Engineer: The target is a DUF559 domain-containing protein from Alphaproteobacteria: MGDWLKQRAKEMRHEPVLYERRLWKLLRDRRLGGLKFRRQFTIGRYIVDFICFRHRLIVEADGPQHEDRAQDAARDKWLTEQGFRVLRFPNQQIENRRDEVIATILAAAEAKVTRD

The starting binder is a nanobody, numbered sequentially along its chain: QVQLVESGGGPVEAGGSLRLSCAASGRNVSLYSLAWFRQAPGKEREFLSVLGPSGEVTSIADSVKGRFTMSRDPAKITVYLQMNGLKPEDTAVYYCAAILISGSTTTAGLTVRTDWGQGTQVTVSS

Predicted complex (target, then binder):
Amino acid sequence: MGDWLKQRAKEMRHEPVLYERRLWKLLRDRRLGGLKFRRQFTIGRYIVDFICFRHRLIVEADGPQHEDRAQDAARDKWLTEQGFRVLRFPNQQIENRRDEVIATILAAAEAKVTRD
Amino acid sequence: QVQLVESGGGPVEAGGSLRLSCAASGRNVSLYSLAWFRQAPGKEREFLSVLGPSGEVTSIADSVKGRFTMSRDPAKITVYLQMNGLKPEDTAVYYCAAILISGSTTTAGLTVRTDWGQGTQVTVSS
Repeated sequence: MGDWLKQRAKEMRHEPVLYERRLWKLLRDRRLGGLKFRRQFTIGRYIVDFICFRHRLIVEADGPQHEDRAQDAARDKWLTEQGFRVLRFPNQQIENRRDEVIATILAAAEAKVTRD
Repeated sequence: QVQLVESGGGPVEAGGSLRLSCAASGRNVSLYSLAWFRQAPGKEREFLSVLGPSGEVTSIADSVKGRFTMSRDPAKITVYLQMNGLKPEDTAVYYCAAILISGSTTTAGLTVRTDWGQGTQVTVSS
């Protein structure tokens, strides 16, 4: 039991870093359409993976487990109140469909988001 | 949702040119970004270019920069991919995609809808 838990904890610590790092390779140094993203940025009481202020767009790797949906909802509500929009990518999309990730981020940055 | 019809593919000799077309139709087509992708045999689908709803080309892949150009019909319902200096490694199925990004006043999360065309084959012989 103890060895399994230690191994699982190690896996959980590495997964977010791996996919977040893969996204950063796409976004760093204005590589993607000249967009300026800041990494691991603190805004209010939250830390976001990547944030572009000019387009008020947040981009995140959405890990395989998000078991606290209530915290996600509160965070998302607060970010909306600050004028930001959040684009999340499943880890498998980041790993296997980088073409779609790139095109989607570029489309979201240019989109005039329709609102109700 | 939009419907996409690609055309203009076919066989071509190395060094030649082709112009691919993608006709987009459907509700709110003017709100979509339009993109070109390709998939060569045994390879992952590769992003080539995207053109936003305003008509600006926002990116073009380094692998084709200087040889491929994306443009839009003034009527905004057809986009083109002009391909010059074609090489055997450009052999692929070329896909058009339409991407709609929408949001809500009550959530931060964006909703993404992507519609794909059927693809058109380009074959470059040496």

How does it sit?

Analyst: Every structure and binding outcome here is computed rather than measured. The binder's framework residues Phe37 and Phe47, with CDR2's Val50, cover a target helix around Ala103 and Leu106. In CDR3, Ala108 rests against target Asp76 and Thr80, and Leu110 against target Arg85 and Leu87. Both form backbone hydrogen bonds with Val86 on a target strand.

Engineer: In the binder, Ile99→Val, Gly103→Ala and Leu110→Glu together would impair recognition. True?

Analyst: True, predicted recognition is greatly impaired, and no reliable pose emerges. Position 110 trades a hydrophobic side chain for a charge beside target Leu87, while position 99 shrinks over target Ala103 and Ala107. Either could hurt, but this trial cannot separate the swaps.

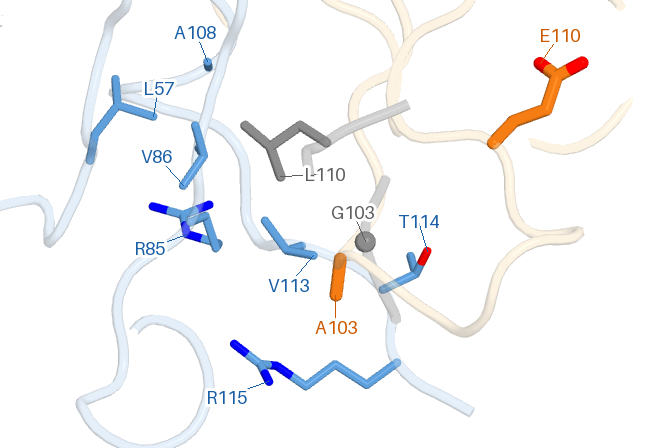
Leu110→Glu and Gly103→Ala are overlaid on the earlier pose near target Arg85 and Val113, with old side chains gray, new ones orange and target residues blue. The close-ups each come from a single predicted structure, whose polar contacts are dashed; a bond that most other predictions lack is treated as absent in the text.

Engineer: Give me a call on Ile99→Leu, Ile101→Met and Ala108→Leu: keep, cut, or indifferent?

Analyst: Cut; modelled binding worsens sharply. The isoleucines originally cover target Ala103, Ala107, Ala108 and Ala111, and the variant has no dependable placement. Reshaped side chains may fit that patch poorly, or the binder's Leu108 may crowd its site.

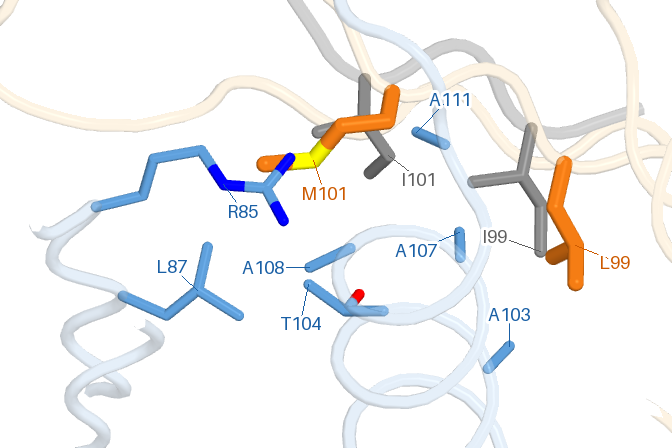
Ile101→Met and Ile99→Leu appear with target Ala103, Ala107 and Ala111.

Engineer: How does Ala108→Met alone look for binding?

Analyst: Poor; predicted binding deteriorates badly, with no convincing pose. The alanine fits against target Asp76, Thr80 and Val86, so a longer side chain plausibly pushes the backbone away from its hydrogen-bond partners.

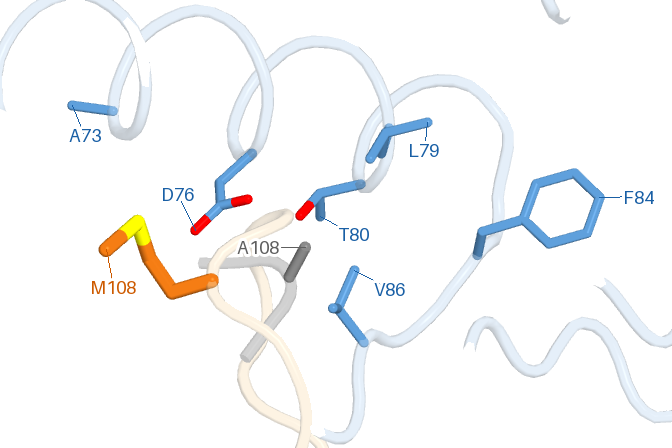
Ala108→Met is overlaid on the earlier pose beside target Asp76, Thr80 and Val86.

Engineer: Does Leu110→Ala confer improved recognition?

Analyst: No, computed recognition is far worse, and the placement becomes uncertain. Alanine could still make the backbone bond to target Val86, which suggests that leucine's side-chain contact with target Arg85 and Leu87 matters in itself.

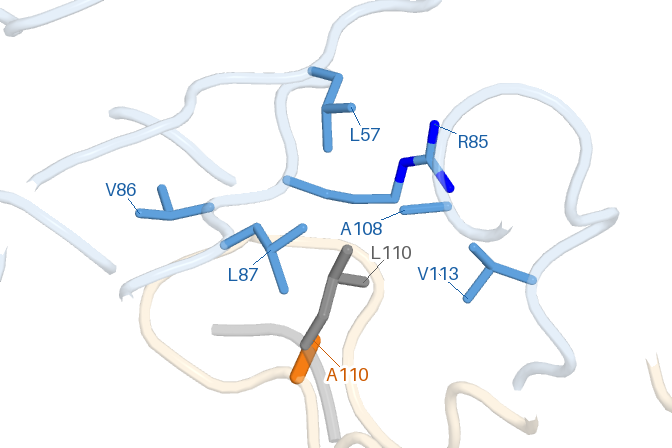
Leu110→Ala is overlaid on the earlier pose near target Arg85, Val86 and Leu87.

Engineer: How does Ala108→Gln alter the way the binder recognises the target?

Analyst: Predicted recognition worsens greatly, leaving no trustworthy pose. Glutamine offers polar groups to target Asp76 and Thr80, yet fares like methionine, pointing to size as the likely problem.

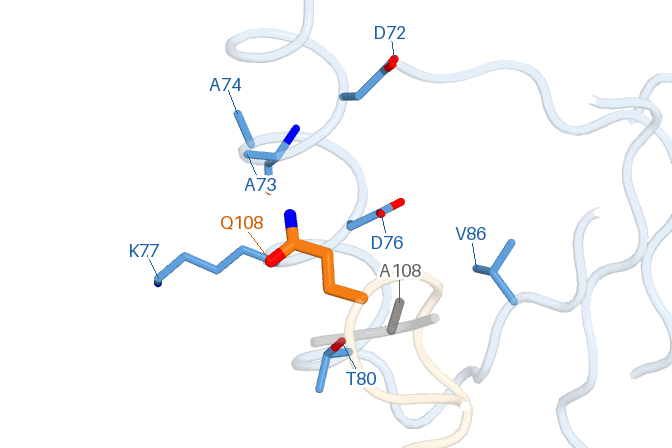
Ala108→Gln is overlaid on the earlier pose near target Asp76, Lys77 and Thr80.

Engineer: Gly52→Ser, Ser59→Glu and Leu110→Phe would impair recognition. True?

Analyst: True, severely so in the prediction, which settles on no clear pose. Glu59 puts a charge where serine meets target Leu106, and Phe110 puts a rigid ring where leucine meets the strand. Gly52 only grazes target Glu110, but no swap can be singled out.

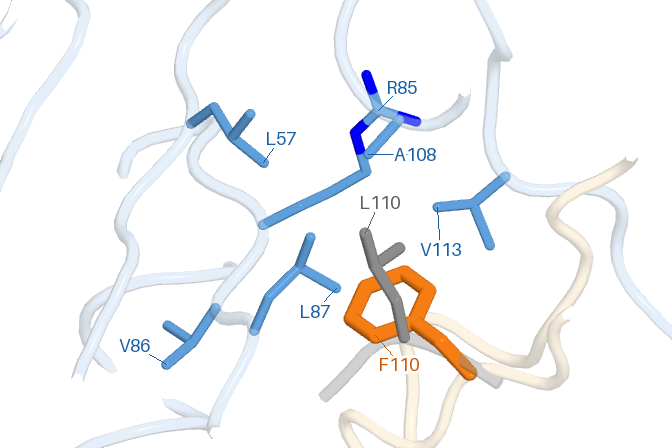
Leu110→Phe is shown with target Arg85, Leu87 and Val113.

Engineer: Keep, cut, or indifferent on Gly52→Thr, Thr58→Glu and Ala108→Val?

Analyst: Cut; expected binding falls steeply, without a credible pose. Thr58 starts against target Glu110, so glutamate there might be repelled. Branched valine might also crowd the alanine's site by target Thr80.

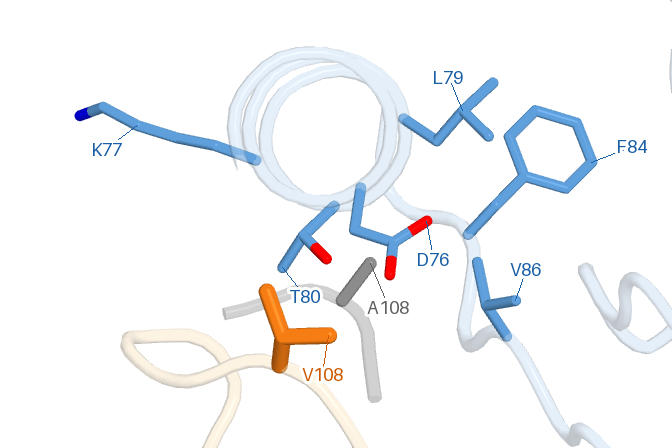
Ala108→Val is shown with target Asp76, Thr80 and Val86.

Engineer: How does Gly109→Ser look?

Analyst: Promising: predicted binding improves greatly, and this becomes the working design. Glycine only brushes target Val86, whereas serine hydrogen-bonds to target Asp76 and Arg88. The binder's Ala108 also gains contact with target Leu79. A small hydroxyl group, able to donate and accept hydrogen bonds, probably secures the loop without crowding it.

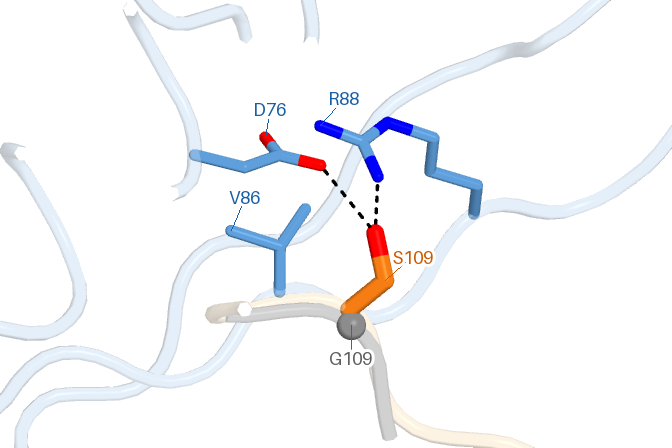
Gly109→Ser appears with target Asp76, Val86 and Arg88.

Engineer: Do Val50→Thr, Ile99→Lys and Ser109→Asn improve recognition?

Analyst: No, modelled recognition is far worse, and the binder cannot be placed reliably. Asparagine may not reproduce serine's bonds, while the other swaps bring polarity to target Leu106 and charge to target Ala103. Their separate effects are unknown.

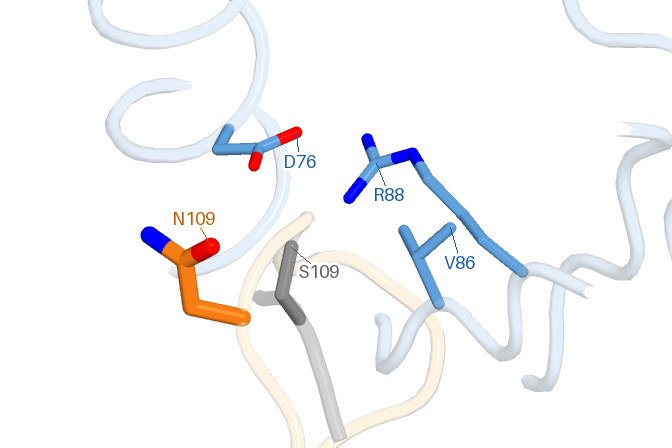
Ser109→Asn is overlaid on the earlier pose beside target Asp76, Val86 and Arg88.

Engineer: How does Thr107→Pro alter recognition?

Analyst: It worsens sharply in the prediction. Threonine's backbone hydrogen bond to target Thr80 gives way to proline contact with target Ala73. Binder Ala108 loses its packing against target Leu79 and Val86, and Ser109 its bond to target Arg88. Proline's constrained backbone probably distorts the loop, and new contacts from binder Ser33 and Ser54 do not compensate.

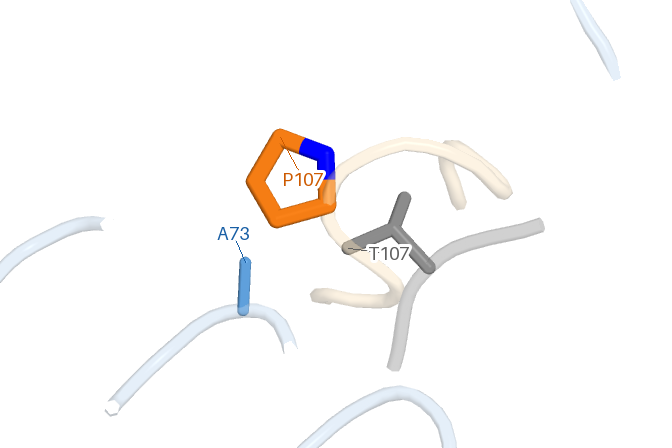
Thr107→Pro appears beside target Ala73, with the old binder overlaid on the new pose.

Engineer: Thr58→Ile, Thr105→Arg and Thr114→Ile would impair recognition. True?

Analyst: Not true; predicted recognition improves, and all three join the working design. Neither Thr58 nor Thr114 holds a steady contact in the preceding working design. Now Ile58 lies against target Leu106 and Glu110, and Ile114 against target Glu100, which also gains a hydrogen bond from binder Trp116. Position 105 stays peripheral, and Ile99 loses contact with target Ala107. Added nonpolar surface along the helix may explain the gain, though the credit belongs to the group.

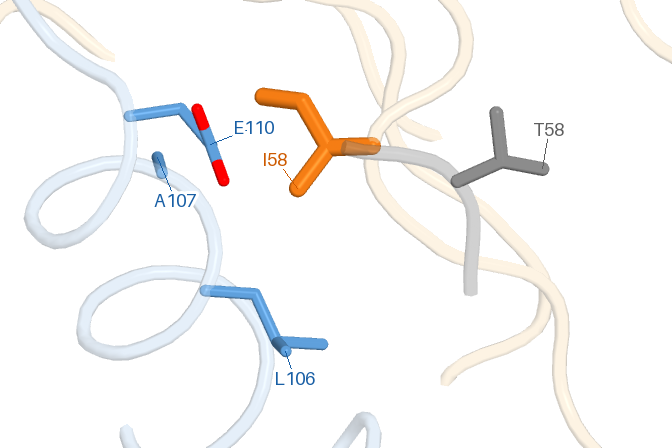
Thr58→Ile is shown with target Leu106, Ala107 and Glu110.

Engineer: Your call on Ile58→Val, Thr106→Arg and Thr107→Asn?

Analyst: Indifferent; computed binding is about flat, so the working design stands. Valine still reaches target Leu106 and Glu110, and positions 106 and 107 only skim the surface around target Thr80, before and after. Binder Ala108 loses its packing against target Val86 without evident cost.

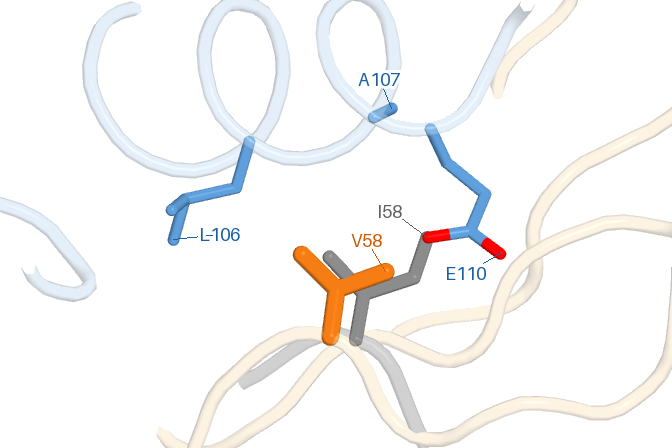
Ile58→Val is shown with target Leu106, Ala107 and Glu110.

Engineer: How does Ser102→Thr look for binding?

Analyst: Unremarkable, with predicted binding essentially unchanged, and it is not carried forward. Either residue hardly reaches target Val113 and Thr114, so the extra methyl group presumably has little to engage.

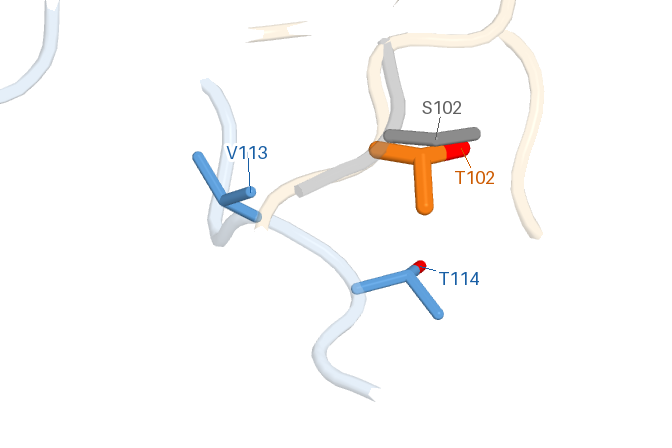
Ser102→Thr appears near target Val113 and Thr114.

Engineer: Do Ser102→Tyr, Leu110→Phe and Ile114→Phe confer better recognition?

Analyst: No, expected recognition drops heavily. Phe110 keeps contact with target Arg85 and Val113 but loses target Leu87 and the backbone bond to Val86. Tyr102 remains marginal, and Phe114 still meets target Glu100, although Trp116's bond to it disappears, as does binder Ala108's contact with target Leu79. Disrupted strand pairing is a plausible cause, but Phe110 is not isolated here.

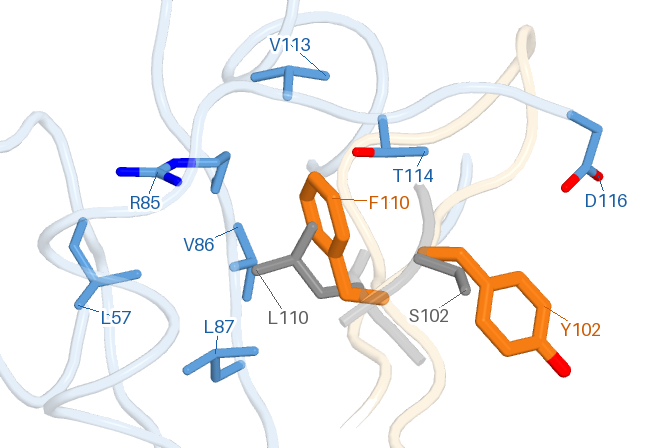
Leu110→Phe and Ser102→Tyr appear with target Arg85, Leu87, Val113 and Asp116.

Engineer: How do Ile58→Thr, Gly103→Pro and Ala108→Gly alter recognition?

Analyst: Modelled recognition is about the same, and the working design stays. Thr58 and Gly108 make little contact, and Ser109 loses its bonds to target Asp76 and Arg88. Position 103 trades a backbone bond to target Thr114 for contact with target Val113, while binder Thr107 settles against target Ala73, Asp76 and Lys77. That may compensate, but the contacts do not fully explain why such losses are tolerated.

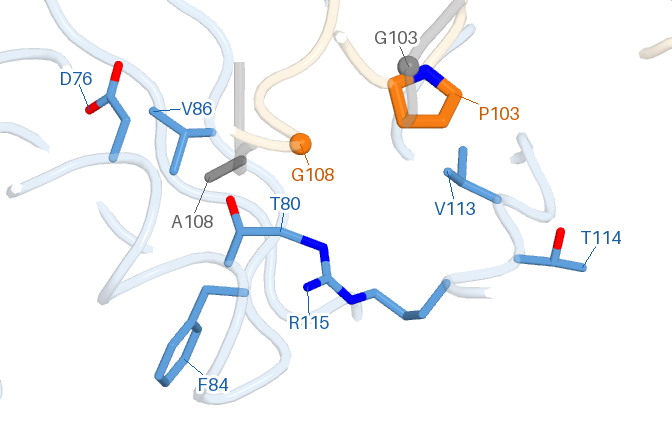
Ala108→Gly and Gly103→Pro appear with target Thr80, Val86, Val113 and Thr114.

Engineer: Ser59→Phe would impair recognition. True?

Analyst: Not true; predicted recognition stays roughly steady, and the swap is not adopted. The ring retains serine's contact with target Leu106 and reaches target Gly33. Binder Thr107 gains a hydrogen bond to target Asp76, while Trp116 loses its bond to target Glu100, so the changes may offset each other.

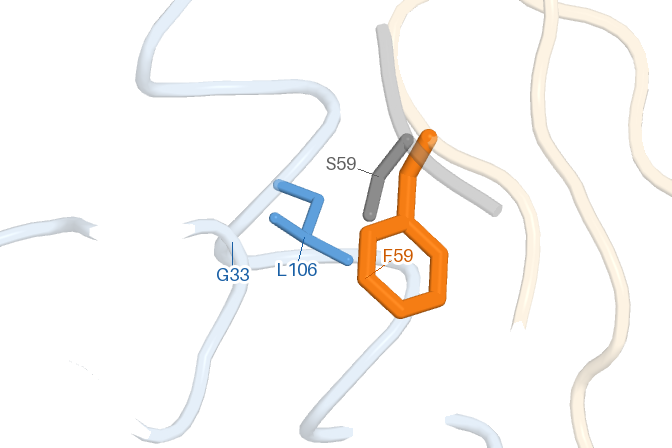
Ser59→Phe is shown with target Gly33 and Leu106.

Engineer: Which design is best overall?

Analyst: The one carrying Gly109→Ser, Thr58→Ile, Thr105→Arg and Thr114→Ile, with a confidently modelled interface and far better predicted binding than the start: QVQLVESGGGPVEAGGSLRLSCAASGRNVSLYSLAWFRQAPGKEREFLSVLGPSGEVISIADSVKGRFTMSRDPAKITVYLQMNGLKPEDTAVYYCAAILISGSRTTASLTVRIDWGQGTQVTVSS

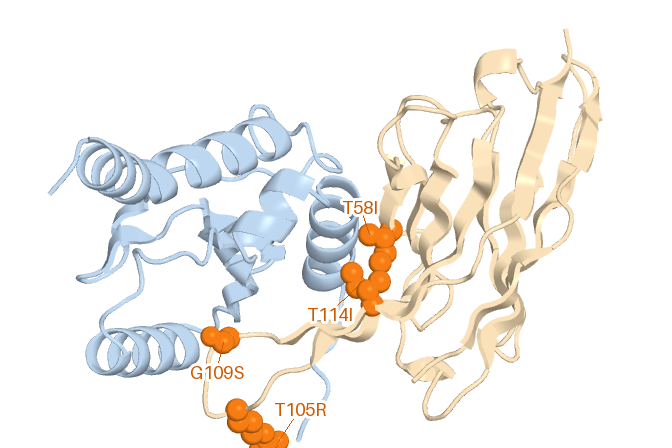
The final complex shows the target in pale blue and the binder in pale orange, with side chains that differ from the start as orange spheres.

Engineer: What does this target want from a binder?

Analyst: The predictions favor a CDR3 that pairs with the target strand at Val86, using a small residue at binder position 108, serine at 109 to reach target Asp76 and Arg88, and leucine at 110 against target Arg85 and Leu87. Along the target helix, they favor hydrophobic cover from binder Phe37, Phe47, Val50 and Ile99, with isoleucine or valine at 58 and isoleucine at 114 as plausible additions. Binder Glu44 forms a salt bridge with target Arg98, and binder Arg45 with target Asp99 and Glu100.

They disfavor enlarging binder position 108 beyond alanine, trimming Leu110 to alanine, and placing proline at 107. Glutamate or phenylalanine at 110, and new charges facing the helix's nonpolar patch, also look risky, though that evidence comes only from combined swaps.